Biochemist: An aspartate in a loop of the lactose phosphotransferase system repressor, from Bacillota, lies amid the site covered by this nanobody.

The target, possibly one domain of the protein: MIPYERQKKIIRILADKDLVKIDELQTQLPNISISTLRRDLKSLEANGKIEYLVGGAIKASMTTSELPMSQKTMLHDEQKKLIAVRAANEVTDYESIYIDSGSTSALLINCLLDRDITIYTTNTAVLNIAGDINATIIVLGGRYNSRISSLSGTLTENNLSGLYFDRAFLGVNGIDDERGVTTPDIAEATKKRLIKSNAKQTYLLCDSSKFHKISAVRAFDLNDVVLISDKNDTAISKLVPILLPDIKRRDS

The starting nanobody: QVQLVETGGGLVQAGGSLRLSCVASGGTSSIGSMGWFRQAPGKERDFVAGIFRSNGNTYYQDSVKGRFTISRDNAKNTVYLQMNSLKPEDTAVYYCKANIRPSSPGSLGYDVWGRGTLVTVSS

Backbone model:
Amino acid sequence: MIPYERQKKIIRILADKDLVKIDELQTQLPNISISTLRRDLKSLEANGKIEYLVGGAIKASMTTSELPMSQKTMLHDEQKKLIAVRAANEVTDYESIYIDSGSTSALLINCLLDRDITIYTTNTAVLNIAGDINATIIVLGGRYNSRISSLSGTLTENNLSGLYFDRAFLGVNGIDDERGVTTPDIAEATKKRLIKSNAKQTYLLCDSSKFHKISAVRAFDLNDVVLISDKNDTAISKLVPILLPDIKRRDS
Amino acid sequence: QVQLVETGGGLVQAGGSLRLSCVASGGTSSIGSMGWFRQAPGKERDFVAGIFRSNGNTYYQDSVKGRFTISRDNAKNTVYLQMNSLKPEDTAVYYCKANIRPSSPGSLGYDVWGRGTLVTVSS
């Protein structure tokens, strides 16, 4: 395994966990020596990709930059699928809904293609959908951000100001009981705020890796929202309801 | 300005039931969601149950699921909390909350709180 592939695997492992000790990391990389692993970690630290902590624990560096959409799609795939399915159960036919940018949101759109609904979205991943679609999909234009497959900015905001939604499903980059919903980008924060103000009911699509993470810009406080996640959280559940995937799924 | 008044608190033995009411007055047409929170002595205020006005959807904290039922009478601008199978751990001041939707797009809404009603569950 070449150093690039090995270091990419290290980053992937760290993205799944809050803190990892070198011993634990090595058990997931059994074909490399401890000295090779330490050299890789030094290289990653020098490039700002990881932090060493007291006690020999390692975590991925918290940055204001968002991971590319392709890497975000690979992270927590099972959790994202469960969240998307749970969110789809909240939708009633003949509604107008907003679905945000982001990888979990893209999975939700795919769950709803055969429903009798109108979907407004800024998620450009929808443009790759082919075949018969029963739902009406309206893509709101704007400035394209290719790194996160999203449309935003003043043109998007002008169009949103005249639209009202029965439900809105918003992605999050970080969620915290004190700082609320945060995102790395001002235009995304503004977009989320507008959508929340125009929706009768707002849901947050938030896998547990986003709990207690902070990004550069606060979009809004944790109020008047329903969180959909793969895990409960004690502090957040004191403020807003958390919907978890169904254990006893309706099976037909 | 929206105002919330809770009633129905009191002393009850474990296993008993109480029904709380929260009457909203003022500019109630702007209410998006309503809910119940509780604060036990020395603890933070915790979410209990919520209801969205437009669709009637209800949500519950896990510890009360199956025992508590939130409901709404939109004509009376009243939200109820039926509390069954009460436990000493349910002892708290129960607060009603309403979220007030913004009048302008892109503005933030705000929360209004009631004064609370005490529920005491004796063993």

How do they meet?

Structural biologist: The structures and all effects on binding are computed, not measured. Numbering is sequential along each chain, without an antibody scheme. That aspartate, target D224, hydrogen-bonds to binder S33 and touches binder F52 and N99. CDR2 covers target Q201 and V226, CDR3 reaches target R193 and F220, and the framework meets target K238 and L239.

Biochemist: The first trial is S54->R, in CDR2. What happens?

Structural biologist: The modelled interface deteriorates sharply. Serine rested against target K200, and with arginine the binder cannot be placed reliably. The contacts leave the cause open.

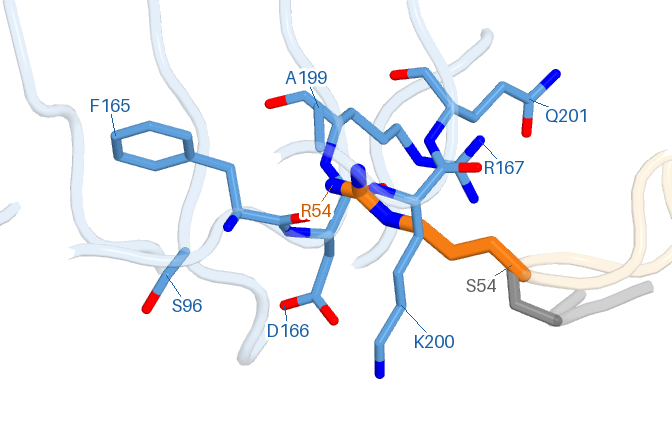
S54->R overlaid on the earlier pose near target D166, R167 and K200, with the old side chain gray, the new orange and target residues blue. These views use one predicted model apiece and draw its polar contacts as dashes; the discussion ignores those that don't recur across predictions.

Biochemist: And Y59->W, also in CDR2?

Structural biologist: Again a large deterioration. Tyrosine hydrogen-bonds to target E90, Q201 and Y203 while lying against V226, P241 and L243. Tryptophan is bulkier and lacks the hydroxyl, which may be why its pose is uncertain.

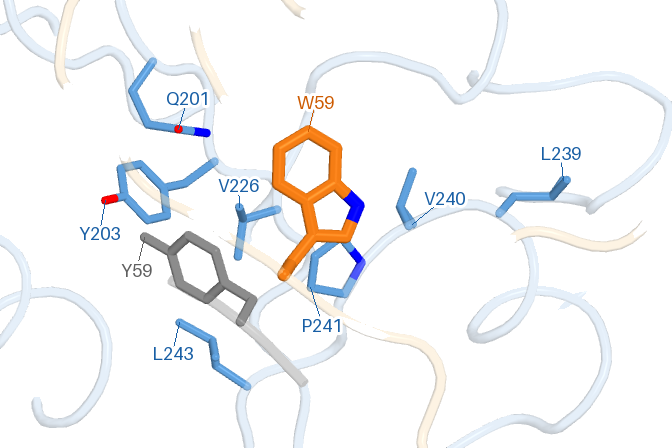
Y59->W beside target Y203, V226, P241 and L243.

Biochemist: What about P102->Y in CDR3?

Structural biologist: The modelled interface deteriorates greatly. Proline only grazes target S197, and tyrosine yields no dependable pose.

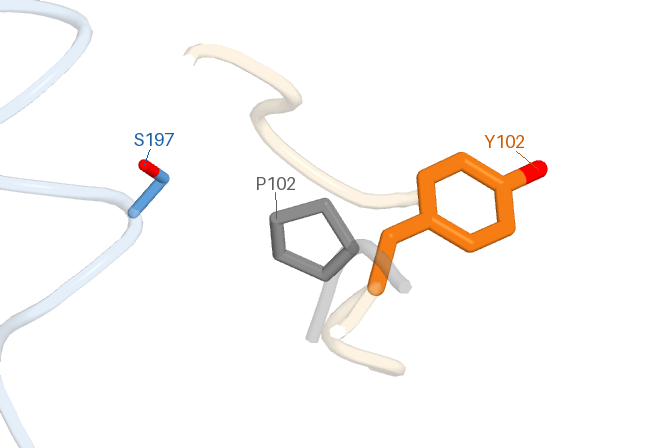
P102->Y near target S197.

Biochemist: And the smaller P102->A?

Structural biologist: It deteriorates too, though less, and placement is again uncertain. Since both large and small replacements lose, proline may contribute by restraining the loop's backbone.

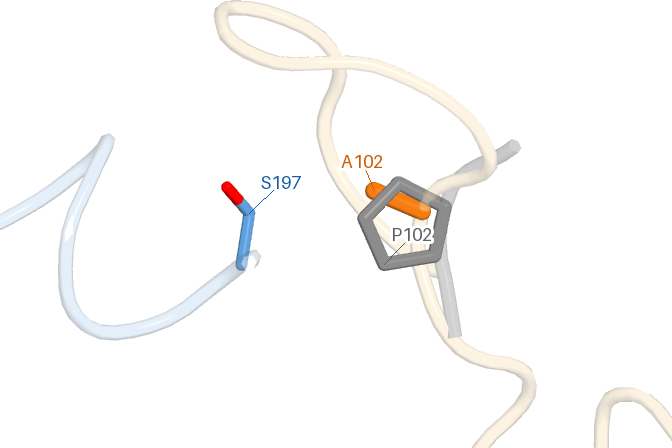
P102->A overlaid on the earlier pose near target S197.

Biochemist: How does Y59->R fare?

Structural biologist: The modelled interface deteriorates heavily, with no trustworthy pose. Arginine can donate hydrogen bonds, but probably cannot replace a flat ring against target V226, P241 and L243.

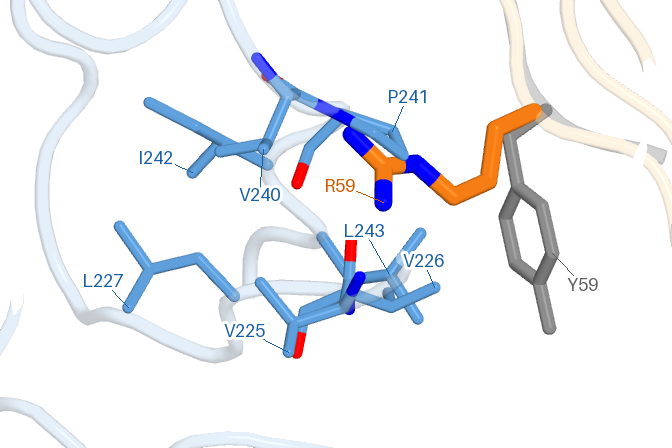
Y59->R overlaid on the earlier pose beside target V226, P241 and L243.

Biochemist: Next is S33->T/N55->E, spanning CDR1 and CDR2.

Structural biologist: The modelled interface deteriorates. S33 hydrogen-bonded to target D224, and N55 to target Q201; the variant's placement is unclear. Added branching or negative charge could disturb those bonds, but the two effects cannot be separated.

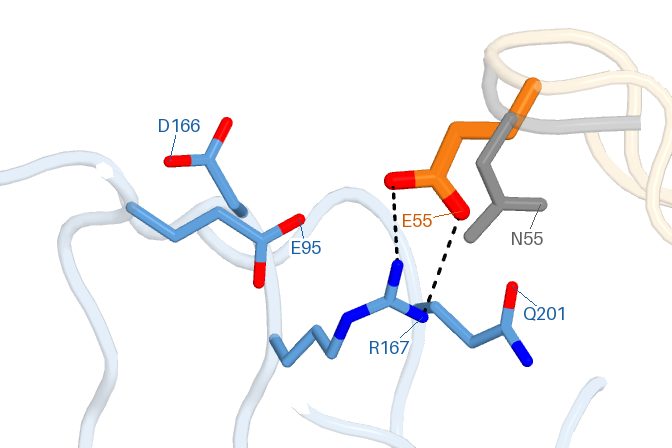
N55->E near target D166, R167 and Q201.

Biochemist: What of G106->Y/L108->Y in CDR3?

Structural biologist: The modelled interface improves, making this the working design. Position 106 trades a backbone hydrogen bond to target S197 for contact with T190. Y108 keeps leucine's contacts with target R193 and F220, reaches R218 and hydrogen-bonds to R193. A ring with a polar tip plausibly suits this arginine-rich, aromatic patch, though neither substitution earns sole credit. Binder S54 also gains a hydrogen bond to the target's K200 backbone.

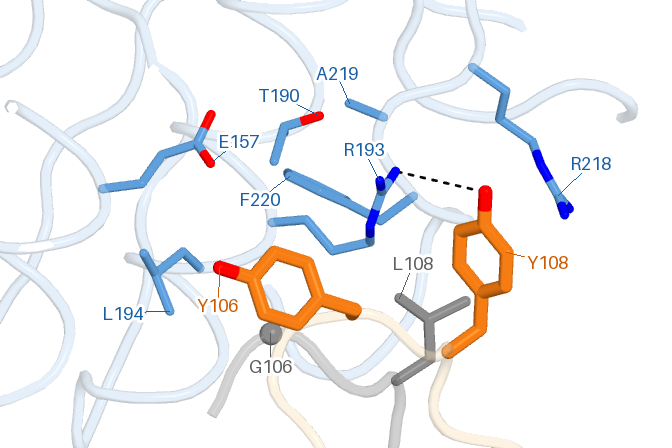
G106->Y/L108->Y with target T190, R193, R218 and F220.

Biochemist: What does S54->R do on this background?

Structural biologist: This time the modelled interface improves, and R54 is kept. It still lies against target K200, but serine's backbone bond goes, as does the bond from binder Y108 to target R193. Those contacts don't explain the gain. The substitution's effect apparently depends on the rest of the binder.

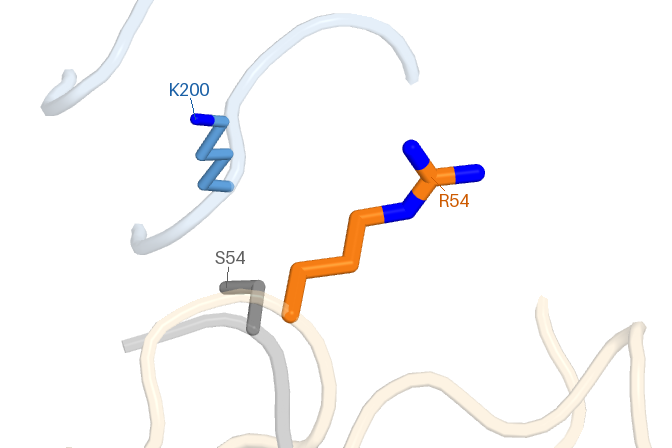
S54->R beside target K200.

Biochemist: Then T58->I, in CDR2?

Structural biologist: A large deterioration of the modelled interface. Neither side chain holds a steady target contact, but the framework shifts: binder D46 and F47 leave target K238 and hydrogen-bond to S237, while binder F37 picks up K238. Whether that causes the loss is unclear.

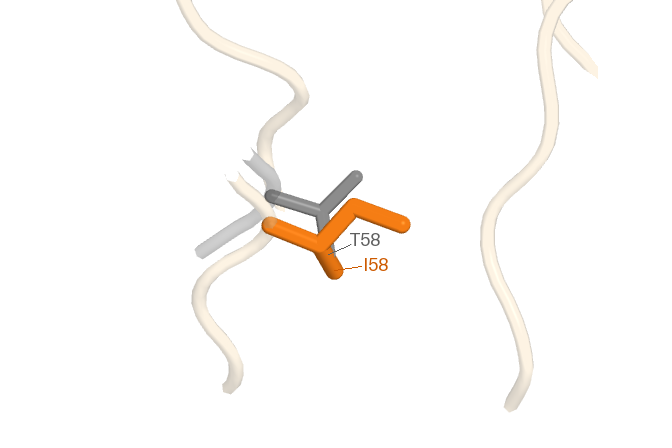
T58->I, with no target residue close enough to draw.

Biochemist: And Y108->W?

Structural biologist: The modelled interface deteriorates steeply. Tyrosine fitted against target R193, R218 and F220, whereas tryptophan leaves the pose unresolved. The double ring may be too large there.

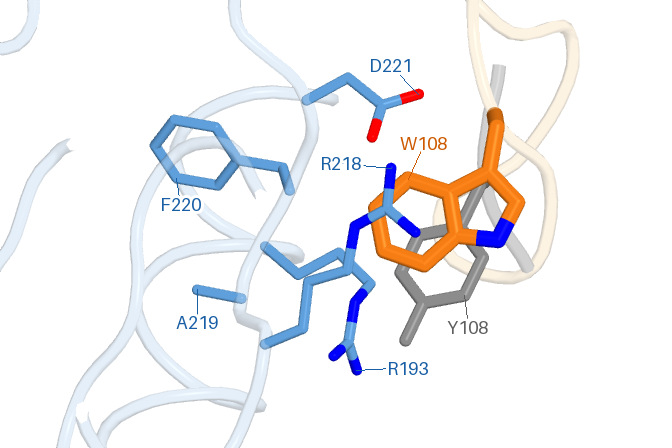
Y108->W beside target R193, R218 and F220.

Biochemist: What about its neighbour, S107->G?

Structural biologist: The modelled interface improves, so G107 joins the working design. Both residues merely brush target R193, but binder Y108 regains its hydrogen bond to that arginine. Glycine's flexibility may let the tyrosine settle.

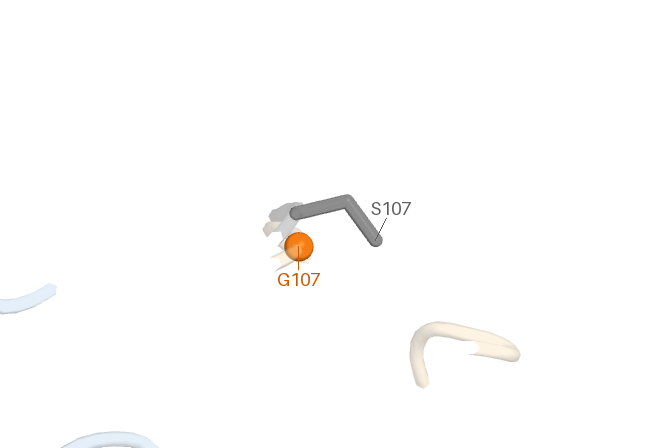
S107->G, with no target residue within drawing range.

Biochemist: Now N57->Q/T58->I/N99->S, across CDR2 and CDR3.

Structural biologist: The modelled interface improves, and all three carry forward. Position 57 swaps a hydrogen bond to target Q201 for glancing contact with E90, R167 and Q201. S99 stays against target D224 but loses asparagine's bond to N223. I58 still has no steady contact. In the framework, binder R45 bonds to the target's K238 backbone and binder D46 to S237, while binder E44 loses its salt bridge to K238. No single contact explains the gain, and I58, costly alone, is tolerated in this company.

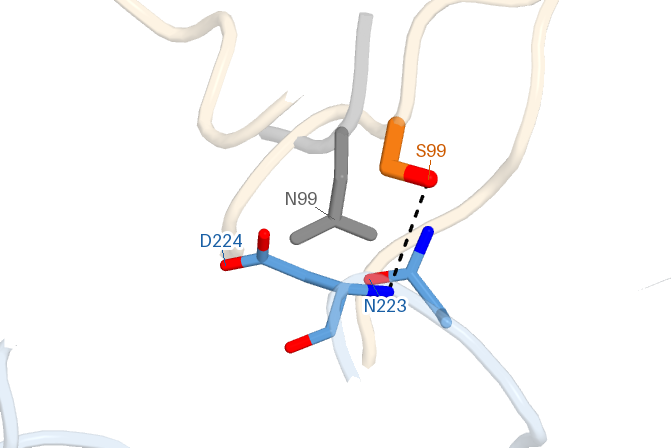
N99->S beside target N223 and D224.

Biochemist: How about F52->L in CDR2?

Structural biologist: The modelled interface deteriorates markedly, and the pose becomes unreliable. Phenylalanine spans target Q201, D224, V225 and V226. Leucine is also hydrophobic, but probably lacks the broad face to cover them.

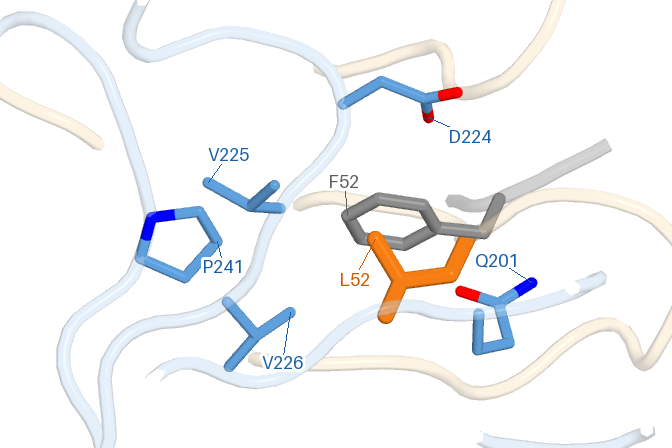
F52->L among target Q201, D224, V225 and V226.

Biochemist: And Y59->P/K97->R/R101->K?

Structural biologist: A severe deterioration, without a credible pose. Y59 bonded to target E90 and Y203. In CDR3, K97 bonded to the target's L239 backbone, and R101 to its S197 backbone while forming a salt bridge with D224. The basic swaps preserve charge but alter geometry, and proline removes the aromatic ring. Any could contribute.

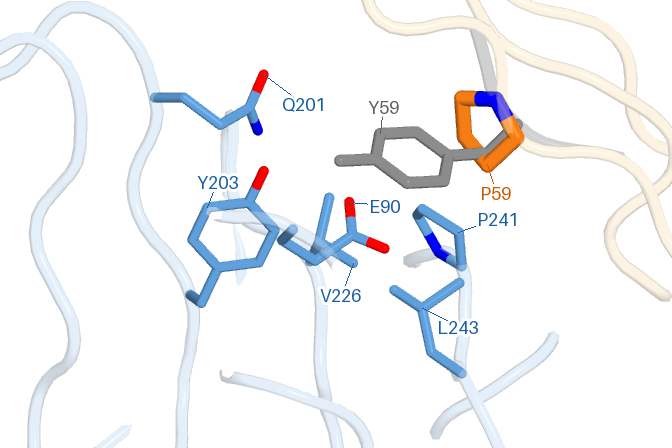
Y59->P overlaid on the earlier pose near target E90, Y203 and V226.

Biochemist: What about Y59->N/D111->N?

Structural biologist: Here too the modelled interface deteriorates greatly, leaving placement in doubt. Asparagine is probably too short to reproduce Y59's bonds to target E90 and Y203. However, CDR3's D111 hydrogen-bonded to target N223, so its change may also matter.

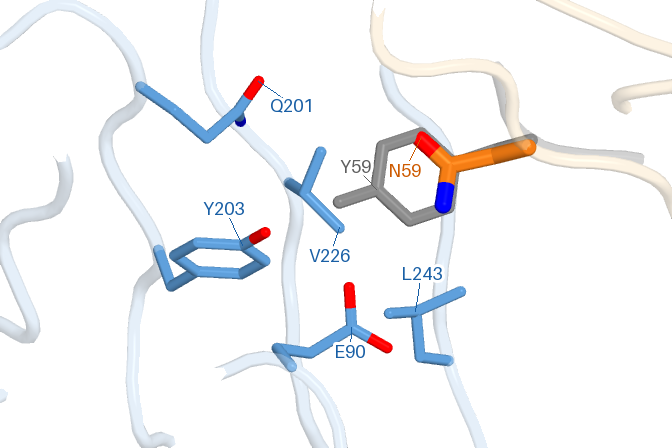
Y59->N near target E90, Y203, V226 and L243.

Biochemist: Next, G32->A/Y110->F, in CDR1 and CDR3?

Structural biologist: The modelled interface deteriorates. Alanine makes fuller contact with target D224 than glycine did, and binder Y106 gains a backbone bond to target R193. But position 110 loses its backbone bond to target N223 and now only skims it. Because that bond didn't use the hydroxyl, a loop shift from either substitution may be responsible.

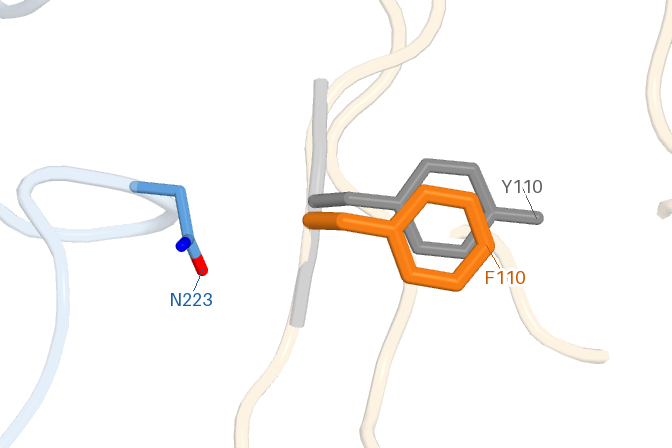
Y110->F beside target N223.

Biochemist: And R53->F in CDR2?

Structural biologist: The modelled interface improves, and F53 is kept. Neither residue steadily touches the target, yet binder I100 gains a backbone bond to target N223, and binder Y108 gains close contact with R193. The benefit is presumably indirect.

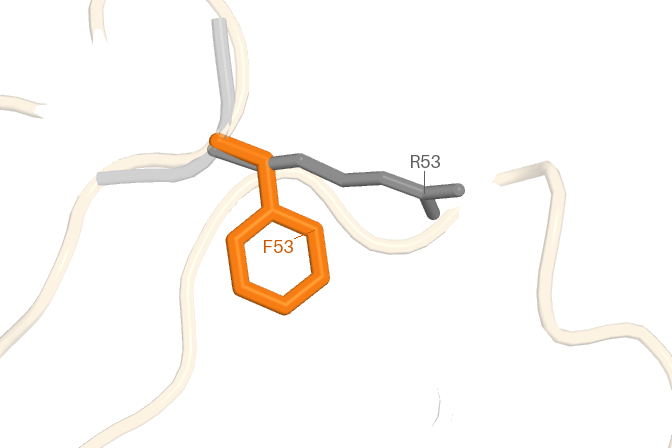
R53->F, with no target residue near enough to show.

Biochemist: Which design is best overall?

Structural biologist: That last one, carrying R53->F/S54->R/N57->Q/T58->I/N99->S/G106->Y/S107->G/L108->Y. Its modelled interface is confidently placed and greatly improved over the start.

Its sequence: QVQLVETGGGLVQAGGSLRLSCVASGGTSSIGSMGWFRQAPGKERDFVAGIFFRNGQIYYQDSVKGRFTISRDNAKNTVYLQMNSLKPEDTAVYYCKASIRPSSPYGYGYDVWGRGTLVTVSS

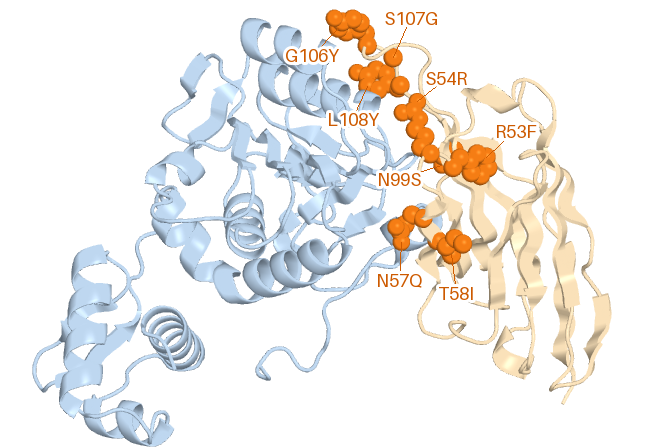
The final complex, with the target pale blue, the binder pale orange and side chains that differ from the start as orange spheres.

Biochemist: So what does this target want from a binder?

Structural biologist: The predictions favor aromatics of particular shapes: binder F52 over target V225 and V226, Y59 against V226 and L243 with its hydroxyl reaching E90 and Y203, and Y108 against R193, R218 and F220. They also favor proline at 102 and glycine at 107, probably for loop shape.

Polar partners surround these, though they were not varied individually. Binder S33 and R101 engage target D224; binder D111 and the backbones of I100 and Y110 bond to N223; and binder N55 and Q57 bond to Q201 and R167, respectively. Binder K97 and framework R45, D46 and F47 hold the target's S237 to L239 stretch.

The predictions argue against replacing Y59 or P102, shrinking F52 to leucine, or enlarging Y108 to tryptophan. R54 and I58 appear in favored designs only alongside other substitutions, so neither should be assumed to transfer alone.